A binding site made largely of β-strands poses an awkward chemical problem. Its side chains project from a fairly stiff backbone, and where greasy and charged groups lie side by side, a partner must cover the first without burying the second unpaired. The target here, the epsilon subunit of F0F1 ATP synthase from an Omnitrophica bacterium, offered such a mixed surface, and the binder was a nanobody. Every structure and outcome below came from computation, and none from an assay.

Target sequence: MEPFYELKVLTPKGAVYAGQVIHALVPAEDGFIGVLANHAPYVSSSSGGRFEVRERNDHLIKFRAGAGFFEVANNQATFFTQTWEPL

Starting nanobody: QVQLVESGGGVVQAGGSLRLSCAASGSIDTIYLMAWYRQAPGNVRRLVAAITNLLGYPNYEDSVRGRFTISRDNAENTVSLQMNSLKPEDTAIYYCNVITEDPDEGEIYSSWGQGTQVTVSS

Structure prediction before any mutation:
Amino acid sequence: MEPFYELKVLTPKGAVYAGQVIHALVPAEDGFIGVLANHAPYVSSSSGGRFEVRERNDHLIKFRAGAGFFEVANNQATFFTQTWEPL
Amino acid sequence: QVQLVESGGGVVQAGGSLRLSCAASGSIDTIYLMAWYRQAPGNVRRLVAAITNLLGYPNYEDSVRGRFTISRDNAENTVSLQMNSLKPEDTAIYYCNVITEDPDEGEIYSSWGQGTQVTVSS
Repeated sequence: MEPFYELKVLTPKGAVYAGQVIHALVPAEDGFIGVLANHAPYVSSSSGGRFEVRERNDHLIKFRAGAGFFEVANNQATFFTQTWEPL
Repeated sequence: QVQLVESGGGVVQAGGSLRLSCAASGSIDTIYLMAWYRQAPGNVRRLVAAITNLLGYPNYEDSVRGRFTISRDNAENTVSLQMNSLKPEDTAIYYCNVITEDPDEGEIYSSWGQGTQVTVSS
């Protein structure tokens, strides 16, 4: 069974994404990072940009994210951002 | 349903300090984030500082980093913003924001205070 983690994307207006994902491409401070399940605790600011998720069903979904910050620990990930648009 | 009570705003001279406080009450299950935003005249509301529940990581707007400190009291569900070395450009209405989840329903709520005025004069 392919490992997964919980991803939420939160804005000042509330949640705009929640799902079980096997991978996310996150626009972190020093570039894009790939986040798999069981990632070590990590936090980074973000200038925004492309944000991609691969859900448990192997579907790839692409978004444009605004600036914010990302954290992951214990298979729980949250991206806090001002804007979030499907591509 | 969460109610937010803000305090600590006022008028201060440039170089001075203020401490904002925001107490959250009501049906509080899981808090994801507590934050301060501000809105200057003619501008959109913008994030000033936030502190997360998972890692407790403070995040700051670049213009306030090193001058402002966000802190959180989990026992009282209170978030504070210590503002030092205040400048006239810090003049704004400051709003408390709390993002929470009801674990039974899974709904995520974003709640806002009424705002508190901070005015920094030369």

Residues are numbered sequentially along each chain, not by an antibody scheme. In the starting model, the nanobody's CDR2 lay over the target's V43, F69 and E71 to A73, CDR3 met the target's stretch from K8 to A15, and CDR1 reached toward both regions. Each step mutated the reference, meaning the best nanobody up to that point, and was compared with it.

The first step made Y32→E in CDR1, and the predicted grip on the target neither tightened nor loosened. The tyrosine had rested against the target's K8 and L10. Glutamate gave up that packing for a salt bridge with K8, while the binder's E101 also paired with K8 and its L47 reached the target's F80. Exposed charge pairs compete with water, so the gains may only have repaid the lost packing. The reference was unchanged.

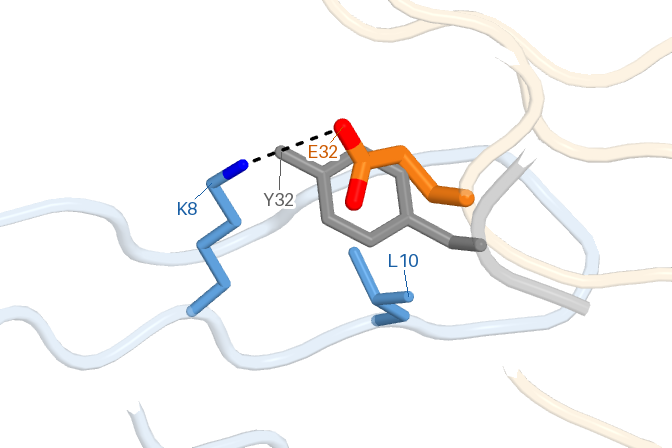
Y32→E beside the target's K8 and L10, with the old side chain in gray, the new one in orange and target residues in blue. Each close-up shows one of several predicted models, with close polar atoms joined by dashes; the text follows the consensus of the predictions, so the two can differ.

L33→N/L54→Y, set against the reference, gave weaker predicted binding. In CDR1, L33 had touched the target's F69 and F80, but the small, polar asparagine kept only F80. In CDR2, tyrosine left the target's E71 and V72, stayed on A73, and packed against and hydrogen-bonded to N74. The binder's L55 also reached the target's V43. The new contacts apparently did not replace what the leucines had supplied, and the pair was dropped.

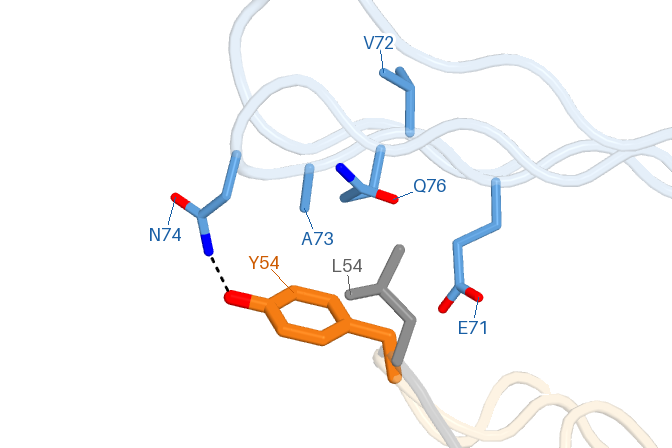
L54→Y with the target's E71, V72, A73, N74 and Q76.

L33→M/Y57→E was likely to be strongly detrimental to binding. Methionine, although hydrophobic, also held the target's F80 and lost F69, which hinted that shape mattered at position 33. In CDR2, Y57 had lain against the target's V43, which glutamate only grazed. A carboxylate is a poor cover for valine, but the loss could not be divided between the mutations. Neither was kept.

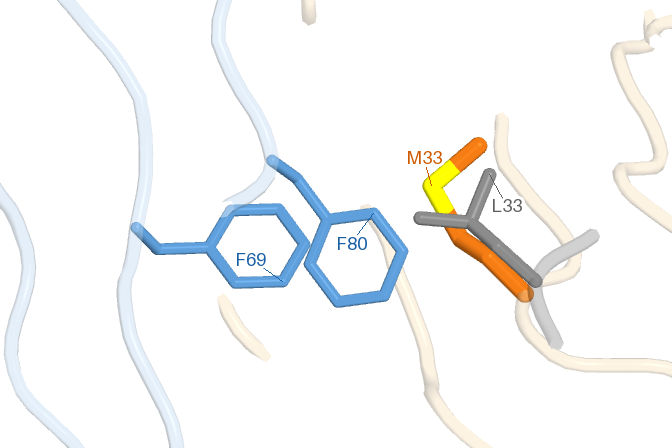
L33→M with the target's F69 and F80.

A50→F/T52→Y in CDR2 was a probable impairment, and a large one. A50 had sat against the target's F69, while T52 packed against F69, E71 and F80 and hydrogen-bonded to E71. The variant could not be placed reliably on the target, so its contacts were unknown. Aromatic rings plausibly overfilled a space that suited small side chains, and the reference stood.

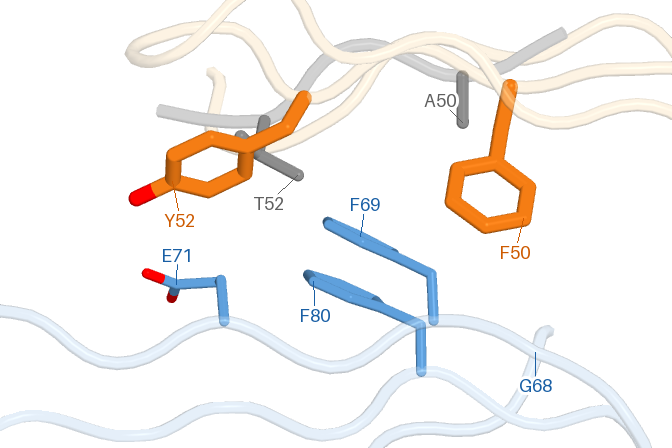
A50→F/T52→Y with the target's G68, F69, E71 and F80.

With L33→N/Y57→S, the modelled grip loosened. Asparagine again touched the target's F80 without F69. Serine still reached the target's V43, as the binder's L55 now did, but it offered far less surface than a ring. This pair was also discarded. Every replacement of L33 so far had lost F69, although each had come with a second mutation that could share the blame.

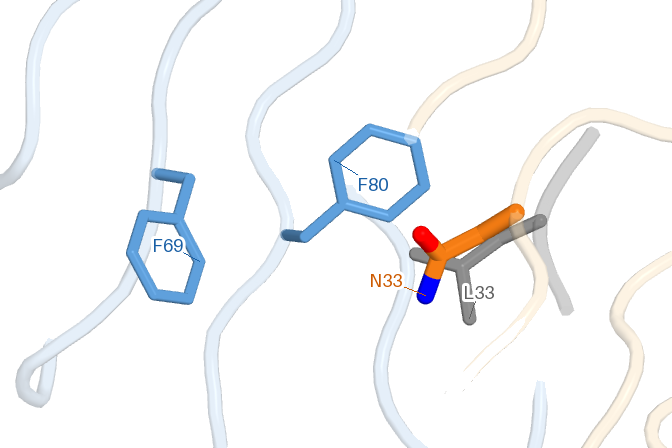
L33→N with the target's F69 and F80.

N97→V in CDR3 was computed to bind less well than the reference. Asparagine had only brushed the target's P12, and valine made no lasting contact, while the binder's S110 lost its packing against the target's K13. So faint an original contact explained little. The branched, nonpolar valine may have shifted the base of CDR3, and asparagine was retained.

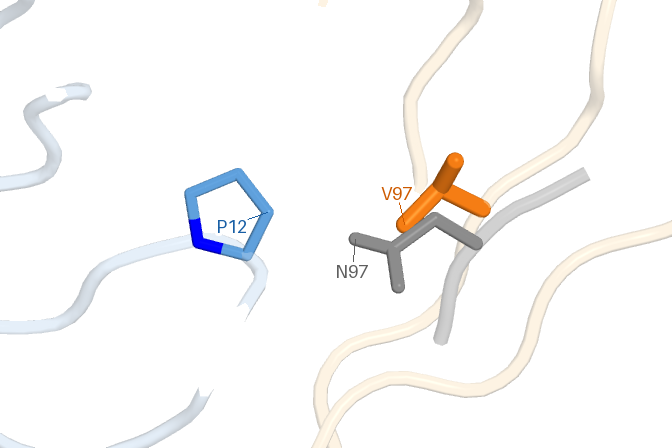
N97→V near the target's P12.

N59→R/E101→W was expected to be very harmful to binding. N59 in CDR2 had packed against the target's F69, whereas E101 in CDR3 had no persistent contact. No trustworthy arrangement of the complex emerged. A long, charged arginine could have crowded F69, or tryptophan could have disturbed CDR3, but the step did not distinguish these possibilities. Both mutations were set aside.

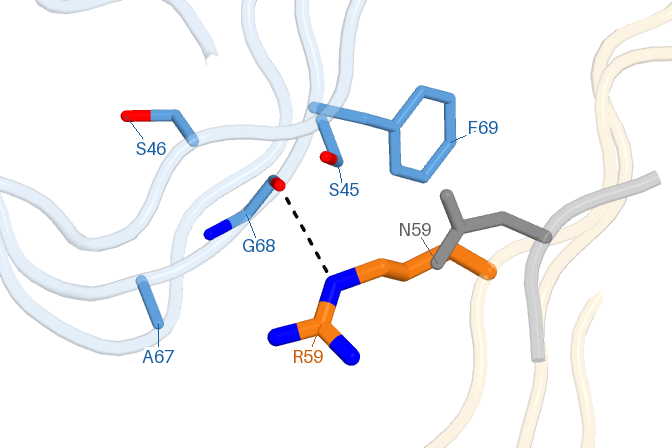
N59→R with the target's S45, S46, A67, G68 and F69.

L55→Y in CDR2 probably impaired binding. Leucine had packed against the target's E71, and tyrosine spread further, over P41, V43, E71 and A73. Meanwhile the binder's neighbouring L54 lost the target's A73. The ring may have won its contacts by displacing part of the loop, a reminder that touching more residues need not mean fitting better. Leucine stayed.

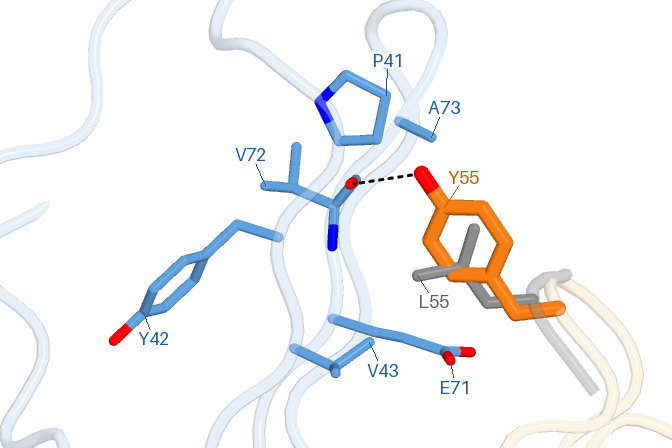
L55→Y with the target's P41, V43, E71 and A73.

L55→Q/S110→D loosened the predicted grip sharply. Besides L55's contact with the target's E71, it put at risk those of S110 in CDR3, which had hydrogen-bonded to the backbone of the target's P12 and packed against K13. The variant had no dependable binding geometry. Glutamine is more polar than leucine, and aspartate, normally charged, cannot donate a side-chain hydrogen bond as serine can. Either might have mattered, and neither was adopted.

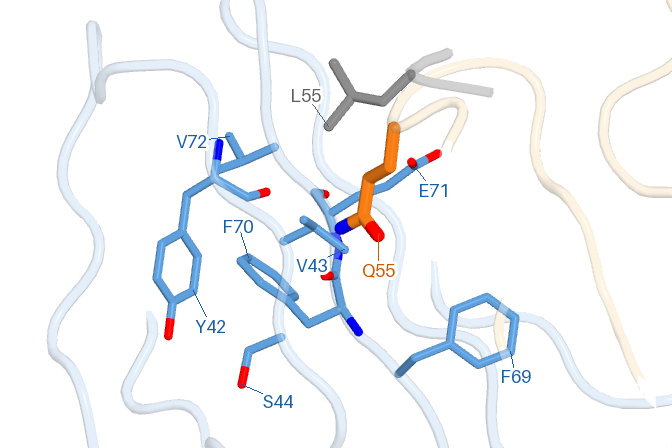
L55→Q, with the variant laid onto the earlier design's pose, near the target's V43, F69, E71 and V72.

I99→Y/I108→R in CDR3 came out far below the reference in predicted binding. Tyrosine preserved I99's contact with the target's L10, added G14 and hydrogen-bonded to the backbone of T11. I108, however, had covered the target's K8, L10 and A15, and arginine kept only K8, placing one positive charge beside another. The binder's Y32 also lost the target's K8, and its S110 lost packing against K13. Repulsion and lost hydrophobic cover were a reasonable explanation, though tyrosine could not be cleared. The pair was rejected.

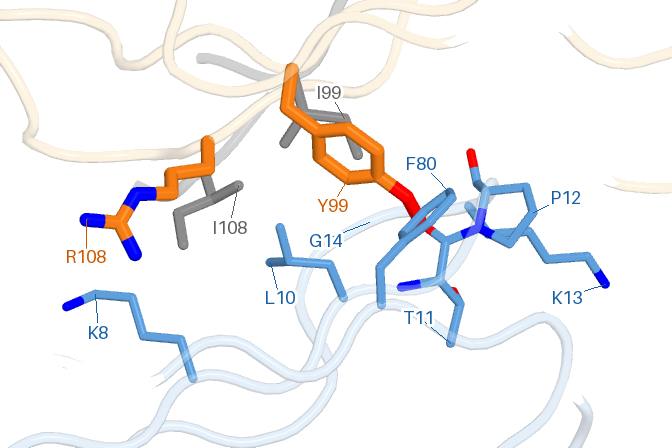
I99→Y/I108→R with the target's K8, L10, T11, G14 and neighbouring residues.

T100→A/Y109→E in CDR3 was likely to be beneficial for binding. Neither position held a steady contact before or after, and the only addition was the binder's Y32 packing against the target's F80. The contacts therefore gave little explanation, although an indirect effect on loop shape was possible. Both mutations passed into the new reference, with the credit undivided.

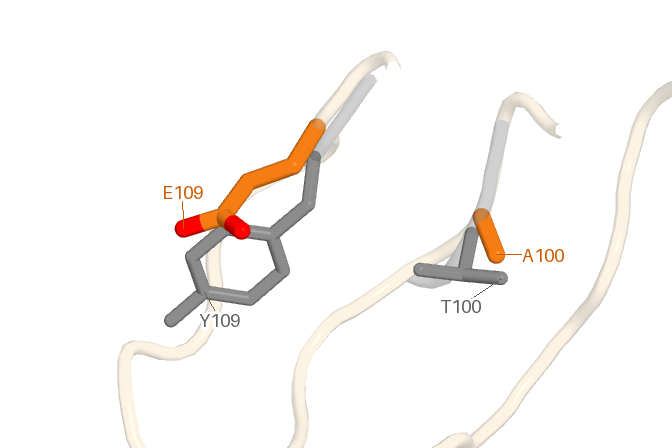
T100→A/Y109→E, with no target residue close enough to be drawn.

S110→G was a probable improvement. Serine's hydrogen bond to the target's P12 and packing against K13 gave way to a backbone-to-backbone hydrogen bond with K13. The binder's N97 now packed against P12 and bonded to its backbone, and I99 reached the target's F80. In exchange, the binder's Y32 lost the target's L10 and F80, and T52 lost F80. Having no side chain, glycine may have let the main chains approach more closely, which would also fit the poor result of the variant carrying aspartate here. It was carried forward.

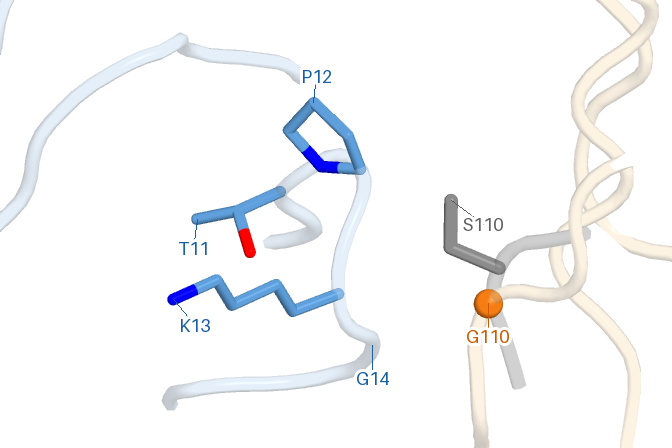
S110→G with the target's T11, P12, K13 and G14.

Under L33→E/I99→V, the computed grip slackened greatly. L33 had covered the target's F69 and F80, and I99 its L10 and F80, but the variant could not be positioned with any certainty. Burying a carboxylate against phenylalanines is costly, and valine is a carbon short of isoleucine, so both mutations may have weakened the same hydrophobic patch. The reference remained.

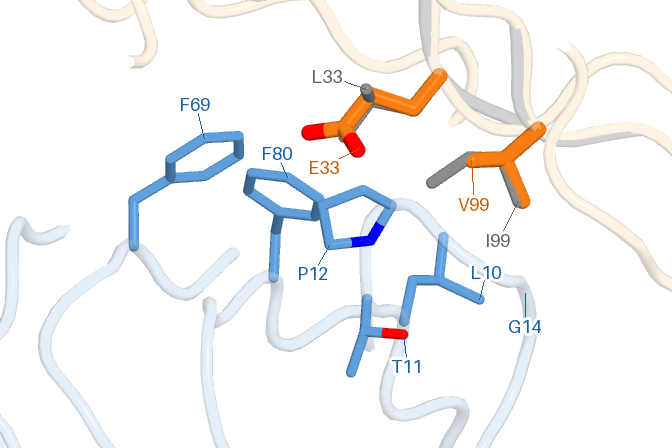
L33→E/I99→V, with the variant laid onto the earlier design's pose, near the target's L10, P12, F69 and F80.

P58→T/P103→A was predicted to bind better than the reference. Neither position, in CDR2 and CDR3 respectively, touched the target consistently before or after. Elsewhere, the binder's Y32 regained the target's L10, Y57 reached F69, and I99 reached P12. Proline restricts the backbone, so removing it may have let one or both loops settle, though the separate effects were unknown. This variant became the reference.

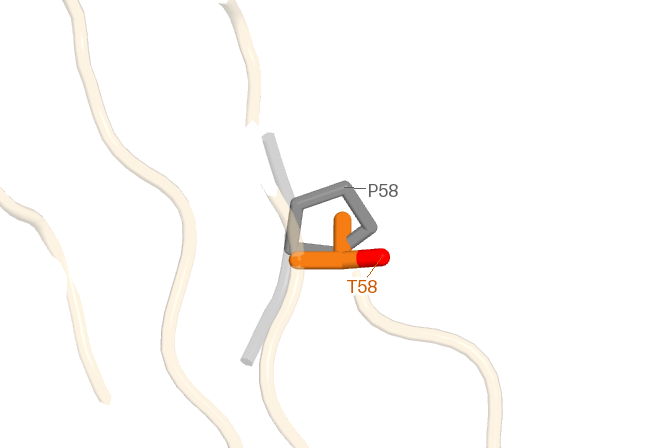
P58→T, with no target residue close enough to be drawn.

S111→N in CDR3 was likely to be neutral for binding. Serine and asparagine alike only skimmed the target's P12. Exchanging small polar residues at the rim of the interface apparently changed little, and serine was left in place.

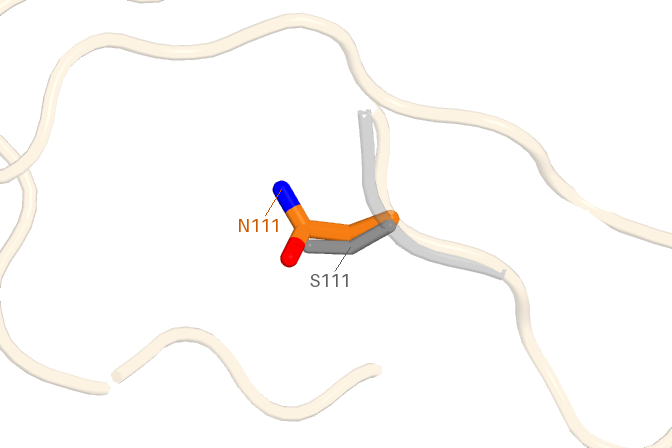
S111→N, with no target residue close enough to be drawn.

Y57→R/I108→L was a probable impairment of large size. Arginine kept Y57's contact with the target's V43 but lost F69. Leucine still packed against the target's K8, L10 and A15, yet lacked the backbone-to-backbone hydrogen bond that I108 by then made with A15. The binder's I99 also lost the target's P12. Isoleucine's β-branch favors an extended backbone, which may have supported that bond, but the missing ring at 57 could equally have been responsible. The pair was not kept.

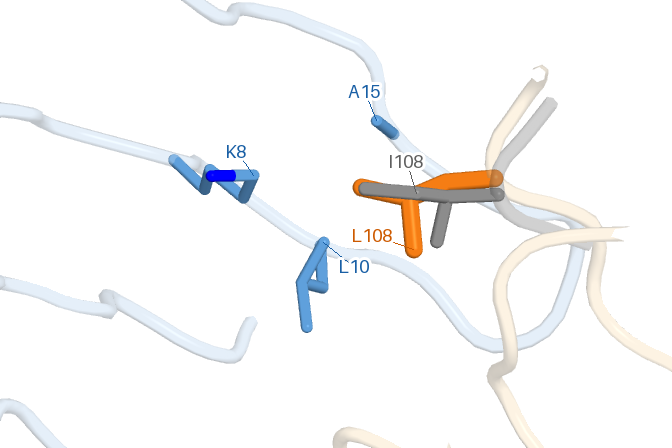
I108→L with the target's K8, L10 and A15.

Y57→I weakened the predicted grip. Isoleucine held the target's V43 but not F69. The binder's L54 also lost the target's V72 and A73, and L55 lost a backbone hydrogen bond to E71. Hydrophobicity alone thus seemed insufficient at 57. The ring may have spanned V43 and F69 while bracing CDR2, consistent with the poorer variants carrying glutamate, serine or arginine there. Tyrosine was retained.

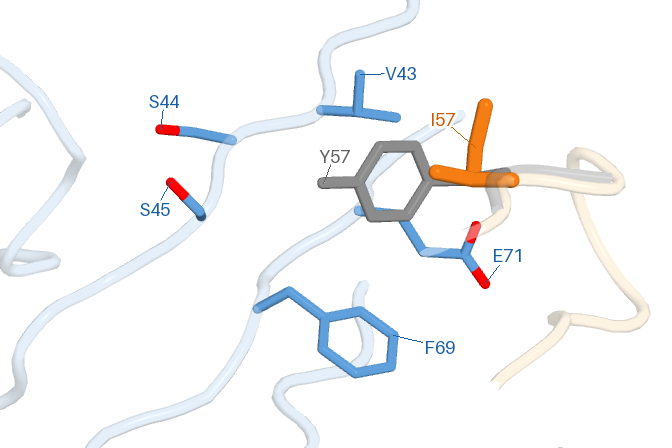
Y57→I with the target's V43, S44, S45, F69 and E71.

The best design overall carried P58→T/T100→A/P103→A/Y109→E/S110→G. It was predicted to bind far better than the starting nanobody, and its interface was modelled with confidence.

Final nanobody: QVQLVESGGGVVQAGGSLRLSCAASGSIDTIYLMAWYRQAPGNVRRLVAAITNLLGYTNYEDSVRGRFTISRDNAENTVSLQMNSLKPEDTAIYYCNVIAEDADEGEIEGSWGQGTQVTVSS

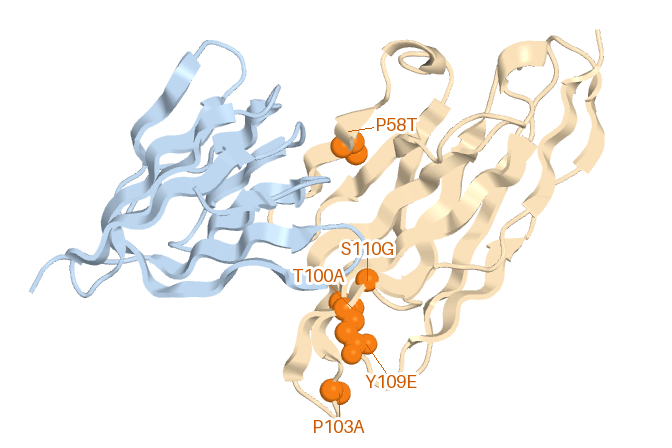
The whole final complex, with the target in pale blue, the binder in pale orange and the side chains that differ from the start as orange spheres.

The predictions favored a binder that covered the target's F69 and F80 with closely fitting side chains: leucine at 33, small residues at 50 and 52, and asparagine at 59, with T52 also bonding to the target's E71. They favored the binder's L54 and L55 along the target's E71 to A73, and tyrosine at 57 across V43 and F69. Much of this rested on paired mutations, with positions 55 and 57 tested alone.

Along the target's K8 to A15, the predictions favored isoleucines at binder positions 99 and 108, asparagine at 97 bonding to the backbone of the target's P12, and glycine at 110 pairing with the backbone of K13. The framework's W112 and Y37 met the target's P12 and Q82 but were never varied. Positions 32 and 111 tolerated the replacements tried. The computed outcomes argued against added bulk in CDR2, polar or charged groups on the hydrophobic patch, and a positive charge beside the target's K8. The predicted gains came from keeping the hydrophobic contacts, removing the side chain at 110 and changing loop residues that did not themselves hold the target.